# A nanobody against an SHSP domain-containing protein, mutant by mutant

The target is an SHSP domain-containing protein from Sulfolobaceae: MITMPAFKDLYEMIRQLMDEEEEEIENTINEAEKEIEGMIPLYTRYEEGGSLYYIIDVPFINYSTVYVKIEKNHLDFSCQDKKQRKYTLRIKIPEKYQNYDVKVINRKGFVKIVLSKT

The starting binder is a 125-residue nanobody: EVQLVESGGGLVQPGGSLRLSCAASGFTINLYSMAWFRQAPGKEREGVSGINKARGSTYYADSVKGRFTISSDNAKNTVYLQMNSLRPEDTAVYYCARSESFTNRLLDESKYDYWGKGTLVTVSS

Predicted complex (target, then binder):
């Protein structure tokens, strides 16, 4: 027997379903963009010493093609490798870090992005 | 090797205009915040204007707001400072600087790790 939630529980349920639907729509858009705009690279995220780090793995990266754009709550990364394959990545920036300084560090086979206190 | 070469300085009358250029080599300006600083004789160097293209933001010292415009051209790897309505107090050596990265403190001298040799701007009758 299915029991109906209270009004507050129903509101939270609807809100969760709306959030899940929004996420599914974004995932579908991202998959379509992958075929048009290139591949999504593997990456790792970690915090250390009050800073947020992203390690973006792009084998044979062409560093002259690295592009970073910072919106209010997102970071857009793109590059090409030496075979001119496109890589794109959109990262949501947690609220704590949205006004931090951003350093882009090129390394052999990966790009390190560091968000650190201004 | 990272280099910043300023040009476009000179002698100009009050009310006149100059456009300074900062040609960058050894790095791509679109991955860093860039700024102009100036130092008048006998004074400490001060921030004039900065640009953070990743965030689409610019900043100006109060003394130059509305008169100076910072811009950049990624294809030429060059940063510009358009200086209008020049005053005698704008007389200084103007320096181009590159930050460590995309800093939000665009006029904070401590955020800049590479500096040009400067170009002299003289505003005099």
């Amino acid at each position: 027997m299915i029991t109906m939630p209270a009004f507050k529980d129903l509101y939270e349920m609807i809100r969760q379903l709306m959030d899940e639907e929004e996420e599914e729509i974004e995932n579908t858009i991202n998959e379509a963009e992958k075929e048009i705009e290139g591949m999504i690279p593997l990456y790792t995220r970690y915090e250390e010493g009050g800073s947020l780090y992203y390690i973006i793995d792009v084998p044979f990266i062409n560093y002259s093609t690295v592009y970073v754009k910072i919106e209010k709550n997102h970071l857009d990364f793109s590059c090409q490798d030496k075979k001119q394959r496109k890589y794109t990545l959109r990262i949501k920036i947690p609220e704590k870090y949205q006004n931090y300084d951003v350093k882009v560090i090129n390394r052999k086979g990966f790009v390190k992005i560091v968000l650190s206190k201004t | 090797e990272v280099q910043l070469v300023e040009s476009g300085g000179g002698l100009v009358q009050p009310g006149g205009s100059l456009r300074l250029s900062c040609a960058a080599s050894g790095f791509t300006i679109n991955l860093y915040s860039m700024a102009w600083f100036r130092q008048a004789p006998g004074k400490e160097r001060e921030g004039v204007s900065g640009i953070n293209k990743a965030r689409g933001s610019t900043y100006y010292a109060d003394s130059v707001k509305g008169r100076f415009t910072i811009s950049s051209d990624n294809a030429k790897n060059t940063v510009y400072l358009q200086m209008n309505s020049l005053r005698p107090e704008d007389t200084a050596v103007y320096y181009c600087a590159r930050s460590e990265s995309f800093t939000n403190r665009l006029l904070d001298e401590s955020k800049y790790d590479y500096w040009g040799k400067g170009t002299l701007v003289t505003v005099s009758s």

Numbering is sequential along each chain, rather than by an antibody scheme. The site consists mainly of two stretches of target strand, Tyr67 through Glu71 and Asp101 through Val104, with nearby residues such as Val66, Gln98, Tyr100 and Thr118. It offers backbone hydrogen bonding, hydrophobic side chains such as Ile70 and Val102, and the opposite charges of Asp101 and Lys103. The binder meets the first stretch mainly with CDR1 and CDR2, and the second with CDR3.

All structures and outcomes here are computed, and none has been measured.

## 1. Arg55 to Gln and Ser101 to Glu

This mutant is predicted to bind the target far worse than the starting design. Binder Arg55 lies against target Ile70 and hydrogen bonds to the backbone of target Tyr100, while binder Ser101 touches target Lys103. Glutamine may be too short to replace arginine, and glutamate may be repelled by target Asp101. The mutant cannot be placed reliably, so both ideas are conjecture.

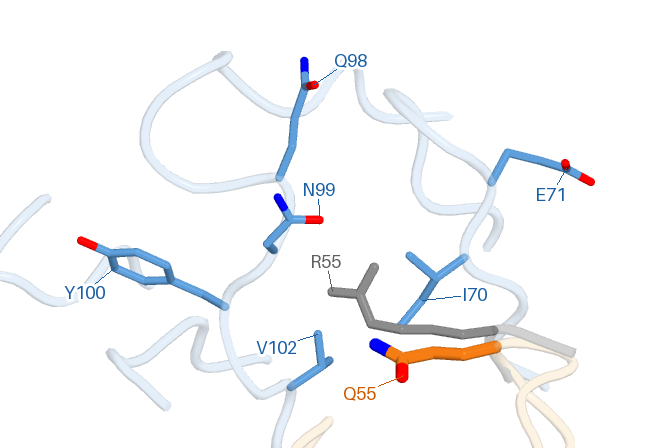
Arg55 to Gln is overlaid on the earlier pose, with the old side chain gray, the new one orange and target residues, including Ile70 and Tyr100, blue. In every panel, a dashed line is a polar contact in that particular model; the discussion ignores those that don't recur across predictions.

## 2. Thr103 to Asn and Lys111 to Asp

Together these substitutions are predicted to be strongly unfavorable for binding. Both original residues engage target Asp101, the threonine by a hydrogen bond and the lysine by a salt bridge. No dependable complex emerges for the mutant, but removing a hydroxyl and reversing a charge plausibly leaves that carboxylate poorly partnered.

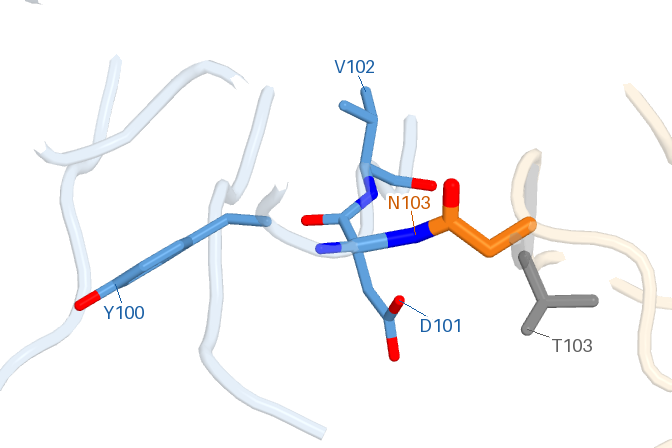
Thr103 to Asn is shown with target Tyr100, Asp101 and Val102.

## 3. Glu100 to Asp and Phe102 to Leu

The modeled complex suggests that this pair tightens binding relative to the starting design. Binder Leu102 keeps phenylalanine's main-chain hydrogen bond and packing with target Val102, but touches target Ile70 in place of Val104. Binder Leu31 also gains contact with target Val68. The shorter Asp100 gives up glutamate's salt bridge and only grazes target Lys103.

A better hydrophobic fit may outweigh the lost ion pair, though neither substitution is tested alone. This mutant becomes the running best.

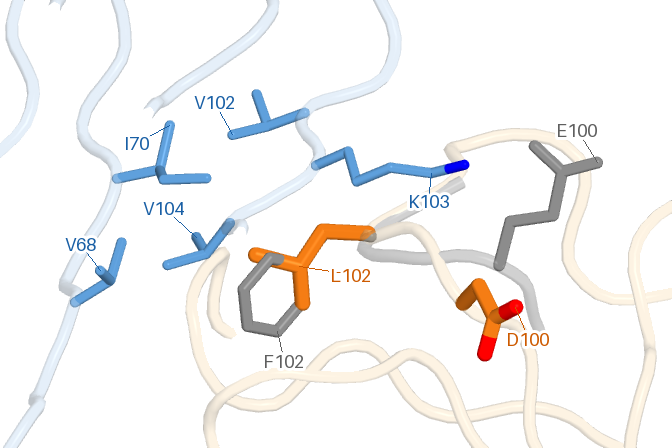
Phe102 to Leu and Glu100 to Asp are shown with target Val68, Ile70, Val102, Lys103 and Val104.

## 4. Asn30 to Met and Lys111 to Leu

The resulting variant is expected to bind far worse than the running best. There, binder Asn30 rests on target Tyr67 and hydrogen bonds to the backbone of target Val68, while binder Lys111 pairs with target Asp101. Neither hydrophobic replacement can supply these polar interactions, which may explain why the mutant has no well-defined binding mode.

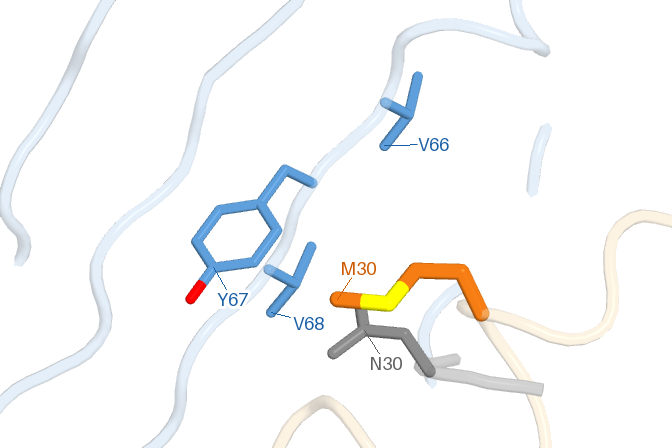
Asn30 to Met is shown beside target Val66, Tyr67 and Val68.

## 5. Arg105 to Lys

This substitution is computed to be about neutral for binding. Lysine leans on target Thr118 as arginine does, and binder Ser101 picks up a contact with target Asp101. Either long, positive side chain appears to serve, and the running best keeps Arg105.

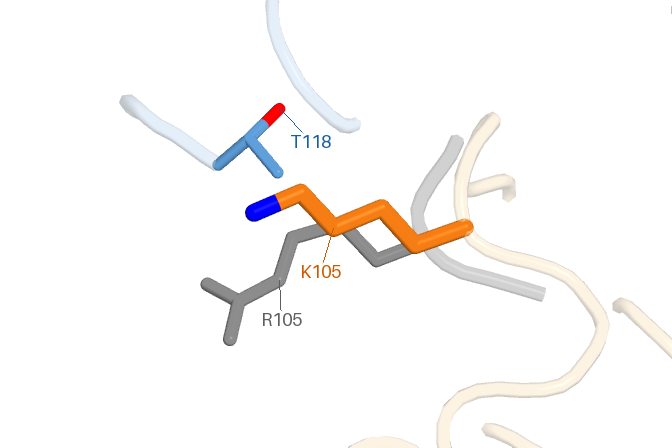
Arg105 to Lys is shown beside target Thr118.

## 6. Lys53 to Thr

Modeling suggests that this substitution tightens binding compared with the running best. Neither side chain makes a lasting contact with the target, so the effect looks indirect. Binder Ala54 gains contact with target Val68, and binder Asp100 settles against target Lys103 in a salt bridge. Meanwhile, binder Arg105 leaves target Thr118, and binder Lys111 loses its salt bridge to target Asp101.

Threonine may let the loops seat differently, but this exchange of contacts does not clearly explain the gain. Thr53 is carried forward.

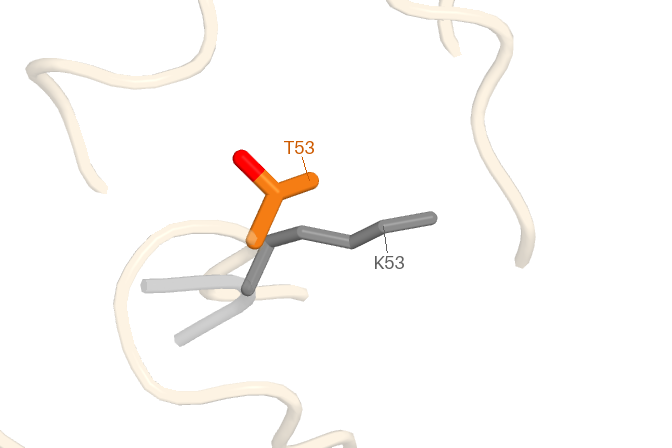
Lys53 to Thr is shown with no target residue near enough to draw.

## 7. Thr103 to Arg

The arginine variant is predicted to bind far worse. Binder Thr103 hydrogen bonds to target Asp101 through both side chain and backbone. Arginine keeps the backbone bond, lies against target Asp101 and Val102, and reaches the backbone of target Gln98 and Tyr100. However, the side-chain bond to Asp101 disappears, and binder Arg55 loses its bond to target Tyr100.

The new arginine seems to compete with Arg55 for the same stretch of backbone. Added contacts need not help if they displace better ones.

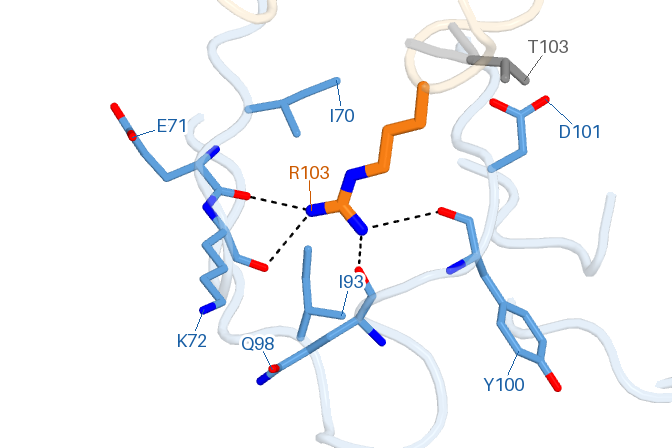
Thr103 to Arg is shown among target residues including Ile70, Gln98, Tyr100 and Asp101.

## 8. Asn30 to Trp and Thr103 to Lys

This combination is computed to be highly unfavorable for binding, and its position on the target is uncertain. Bulky tryptophan probably cannot reproduce the bond from binder Asn30 to the backbone of target Val68. Lysine removes the threonine hydroxyl that engages target Asp101, and as with arginine, a positive charge may be no substitute for a short, well-placed donor.

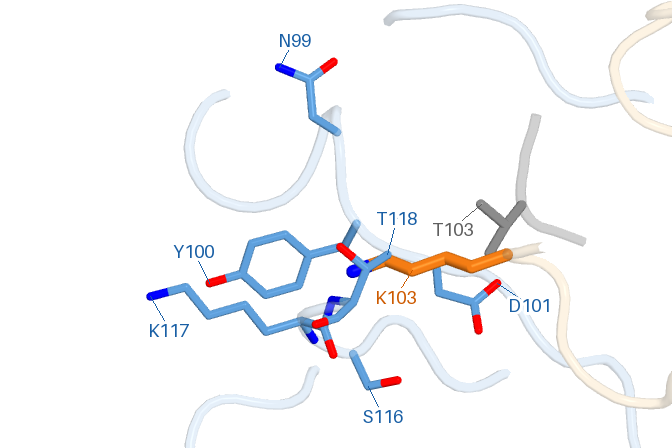
Thr103 to Lys is overlaid on the earlier pose near target Asn99, Tyr100, Asp101 and Thr118.

## 9. Ser101 to Arg and Arg105 to Lys

The modeled complex points to tighter binding than the running best. Binder Arg101 trades serine's hydrogen bond to target Asp101 for packing across target Asp101 and Lys103, despite the latter's like charge. Binder Lys105 restores contact with target Thr118, and binder Arg55 gains a bond to the backbone of target Gln98. In exchange, binder Asp100 loses its packing against target Lys103, and binder Leu102 loses contact with target Ile70 and a backbone bond to target Asp101.

Arg105 to Lys alone is about neutral in mutant 5, so Arg101 is the likelier contributor, although that comparison lacks Thr53. Both substitutions enter the running best.

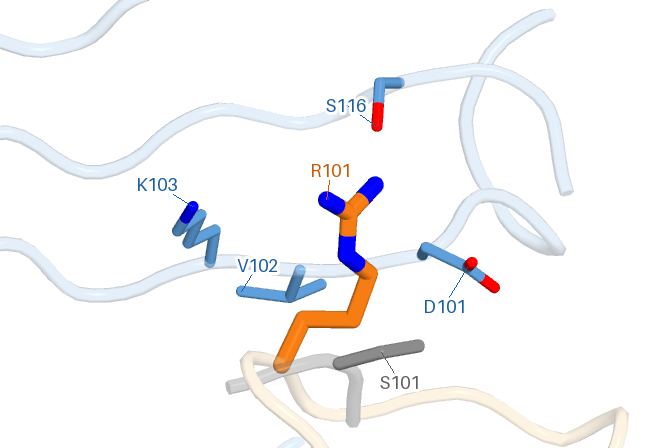
Ser101 to Arg is shown with target Asp101, Val102, Lys103 and Ser116.

## 10. Arg55 to Met and Thr103 to Ile

This variant is expected to bind far worse, and it yields no trustworthy complex. Methionine might still cover target Ile70, but cannot make arginine's hydrogen bonds to the backbone of target Gln98 and Tyr100. Isoleucine keeps threonine's branching but has no hydroxyl for target Asp101. Similar shape appears insufficient at one or both positions.

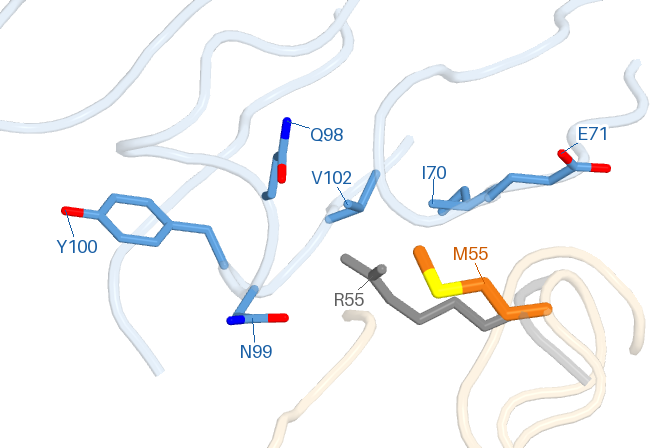
Arg55 to Met is overlaid on the earlier pose near target Ile70, Gln98 and Tyr100.

## 11. Asn30 to Lys and Arg101 to Lys

The pair is predicted to be very unfavorable for binding. Binder Asn30 fits against target Tyr67 and Val68, where lysine may be too long to keep the bond to the backbone. At binder position 101, lysine retains the charge but lacks the flat guanidinium, which may help packing over target Asp101 and Lys103. With no reliable structure, either could be responsible.

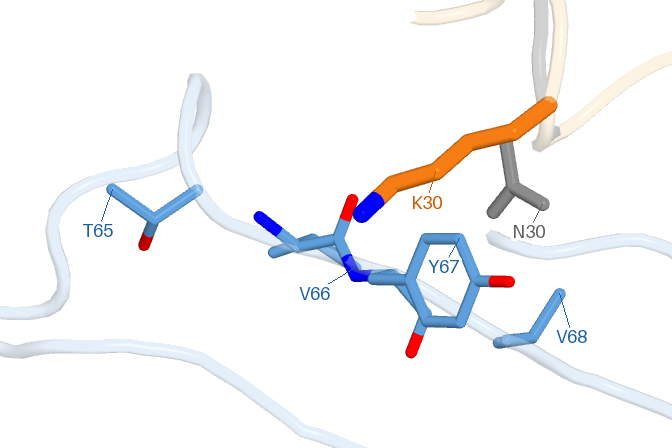
Asn30 to Lys is overlaid on the earlier pose beside target Val66, Tyr67 and Val68.

## 12. Asn30 to Thr and Arg55 to Gln

Modeling suggests that these substitutions greatly loosen binding, leaving the binder's placement unresolved. Both original side chains hydrogen bond to target backbone, the asparagine at Val68 and the arginine at Gln98 and Tyr100. Their replacements are polar but shorter, so reach and geometry may matter more than polarity alone.

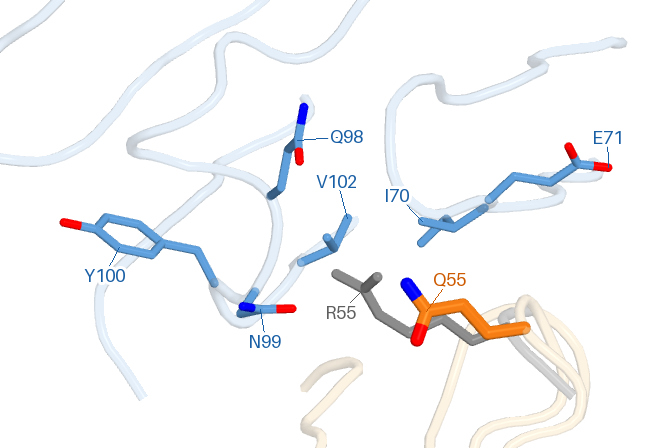
Arg55 to Gln is overlaid on the earlier pose near target Ile70, Gln98 and Tyr100.

## 13. Ala54 to Leu and Arg55 to Gln

This mutant is computed to bind far worse and has no convincing docked arrangement. Binder Ala54 nestles against target Val68 and Ile70, pairing its main chain with that of Ile70, and leucine could push the backbones apart. However, every mutant carrying Gln55 fares badly, so leucine's share is unclear.

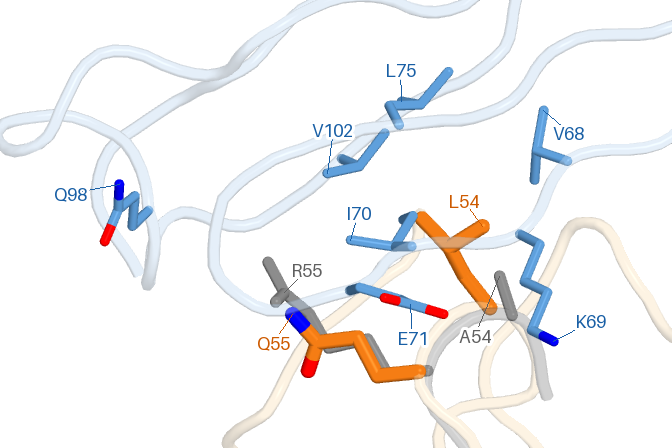
Arg55 to Gln and Ala54 to Leu are overlaid on the earlier pose near target Val68, Ile70 and Gln98.

## 14. Asn30 to Arg and Leu31 to Pro

These CDR1 substitutions are predicted to be strongly unfavorable for binding. Binder Leu31 covers target Val66, Val68 and Val104, spanning both stretches of the site. Proline would offer less hydrophobic reach and constrain the loop, while arginine may forfeit asparagine's bond to target Val68. The complex is too uncertain to confirm either effect.

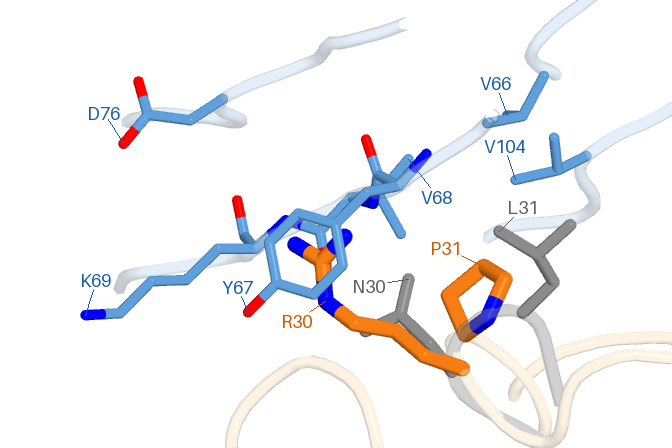
Leu31 to Pro and Asn30 to Arg are overlaid on the earlier pose near target Val66, Tyr67, Val68 and Val104.

## 15. Ala54 to Val and Thr103 to Ile

The calculation suggests much looser binding than the running best, with no settled orientation. Valine may crowd the main-chain pairing between binder position 54 and target Ile70, while isoleucine again removes the hydroxyl that bonds to target Asp101. Neither substitution is kept.

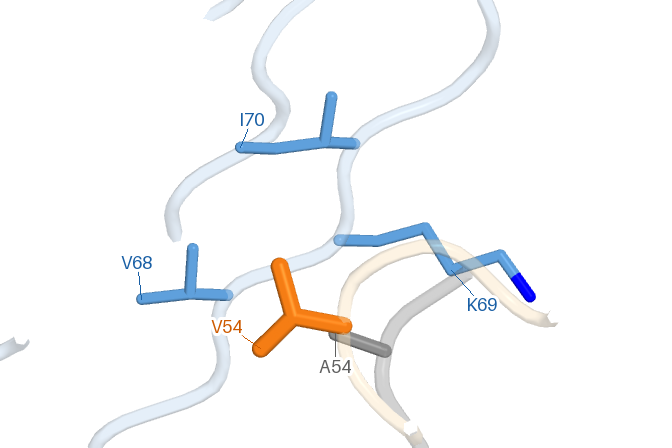
Ala54 to Val is shown beside target Val68, Lys69 and Ile70.

## What this target wants from a binder

The best design overall is mutant 9, predicted to bind far better than the start, with a confidently modeled interface. It carries Lys53 to Thr, Glu100 to Asp, Ser101 to Arg, Phe102 to Leu and Arg105 to Lys.

Its sequence is: EVQLVESGGGLVQPGGSLRLSCAASGFTINLYSMAWFRQAPGKEREGVSGINTARGSTYYADSVKGRFTISSDNAKNTVYLQMNSLRPEDTAVYYCARSDRLTNKLLDESKYDYWGKGTLVTVSS

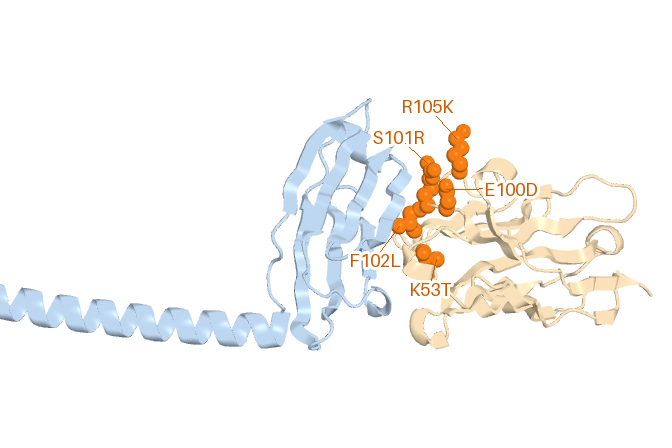
The final complex is shown with the target pale blue, the binder pale orange and side chains that differ from the start as orange spheres.

The predictions favor a binder that hydrogen bonds to the target's backbone and covers the adjacent hydrophobic surface. A small Ala54 and a hydrophobic Leu102 in the binder pair their main chains with target Ile70 and Val102, respectively, while binder Leu31 covers the neighboring valines. The binder's side chains also reach target backbone, the short amide of Asn30 at Val68 and the long Arg55 at Gln98 and Tyr100.

Around target Asp101, the favored partners are the small hydroxyl side chain of binder Thr103, the long Arg101, and Lys111, whose salt bridge comes and goes but is present in the final model. Binder Asp100 pairs with target Lys103. Threonine is preferred to lysine at binder position 53, while either lysine or arginine appears acceptable at 105.

The predictions argue against replacing binder Thr103, even with a positive residue that looks complementary to the target's aspartate. They also discourage replacing binder Asn30, Arg55 or Lys111, enlarging Ala54, or putting proline at 31, although those warnings rest entirely on double mutants.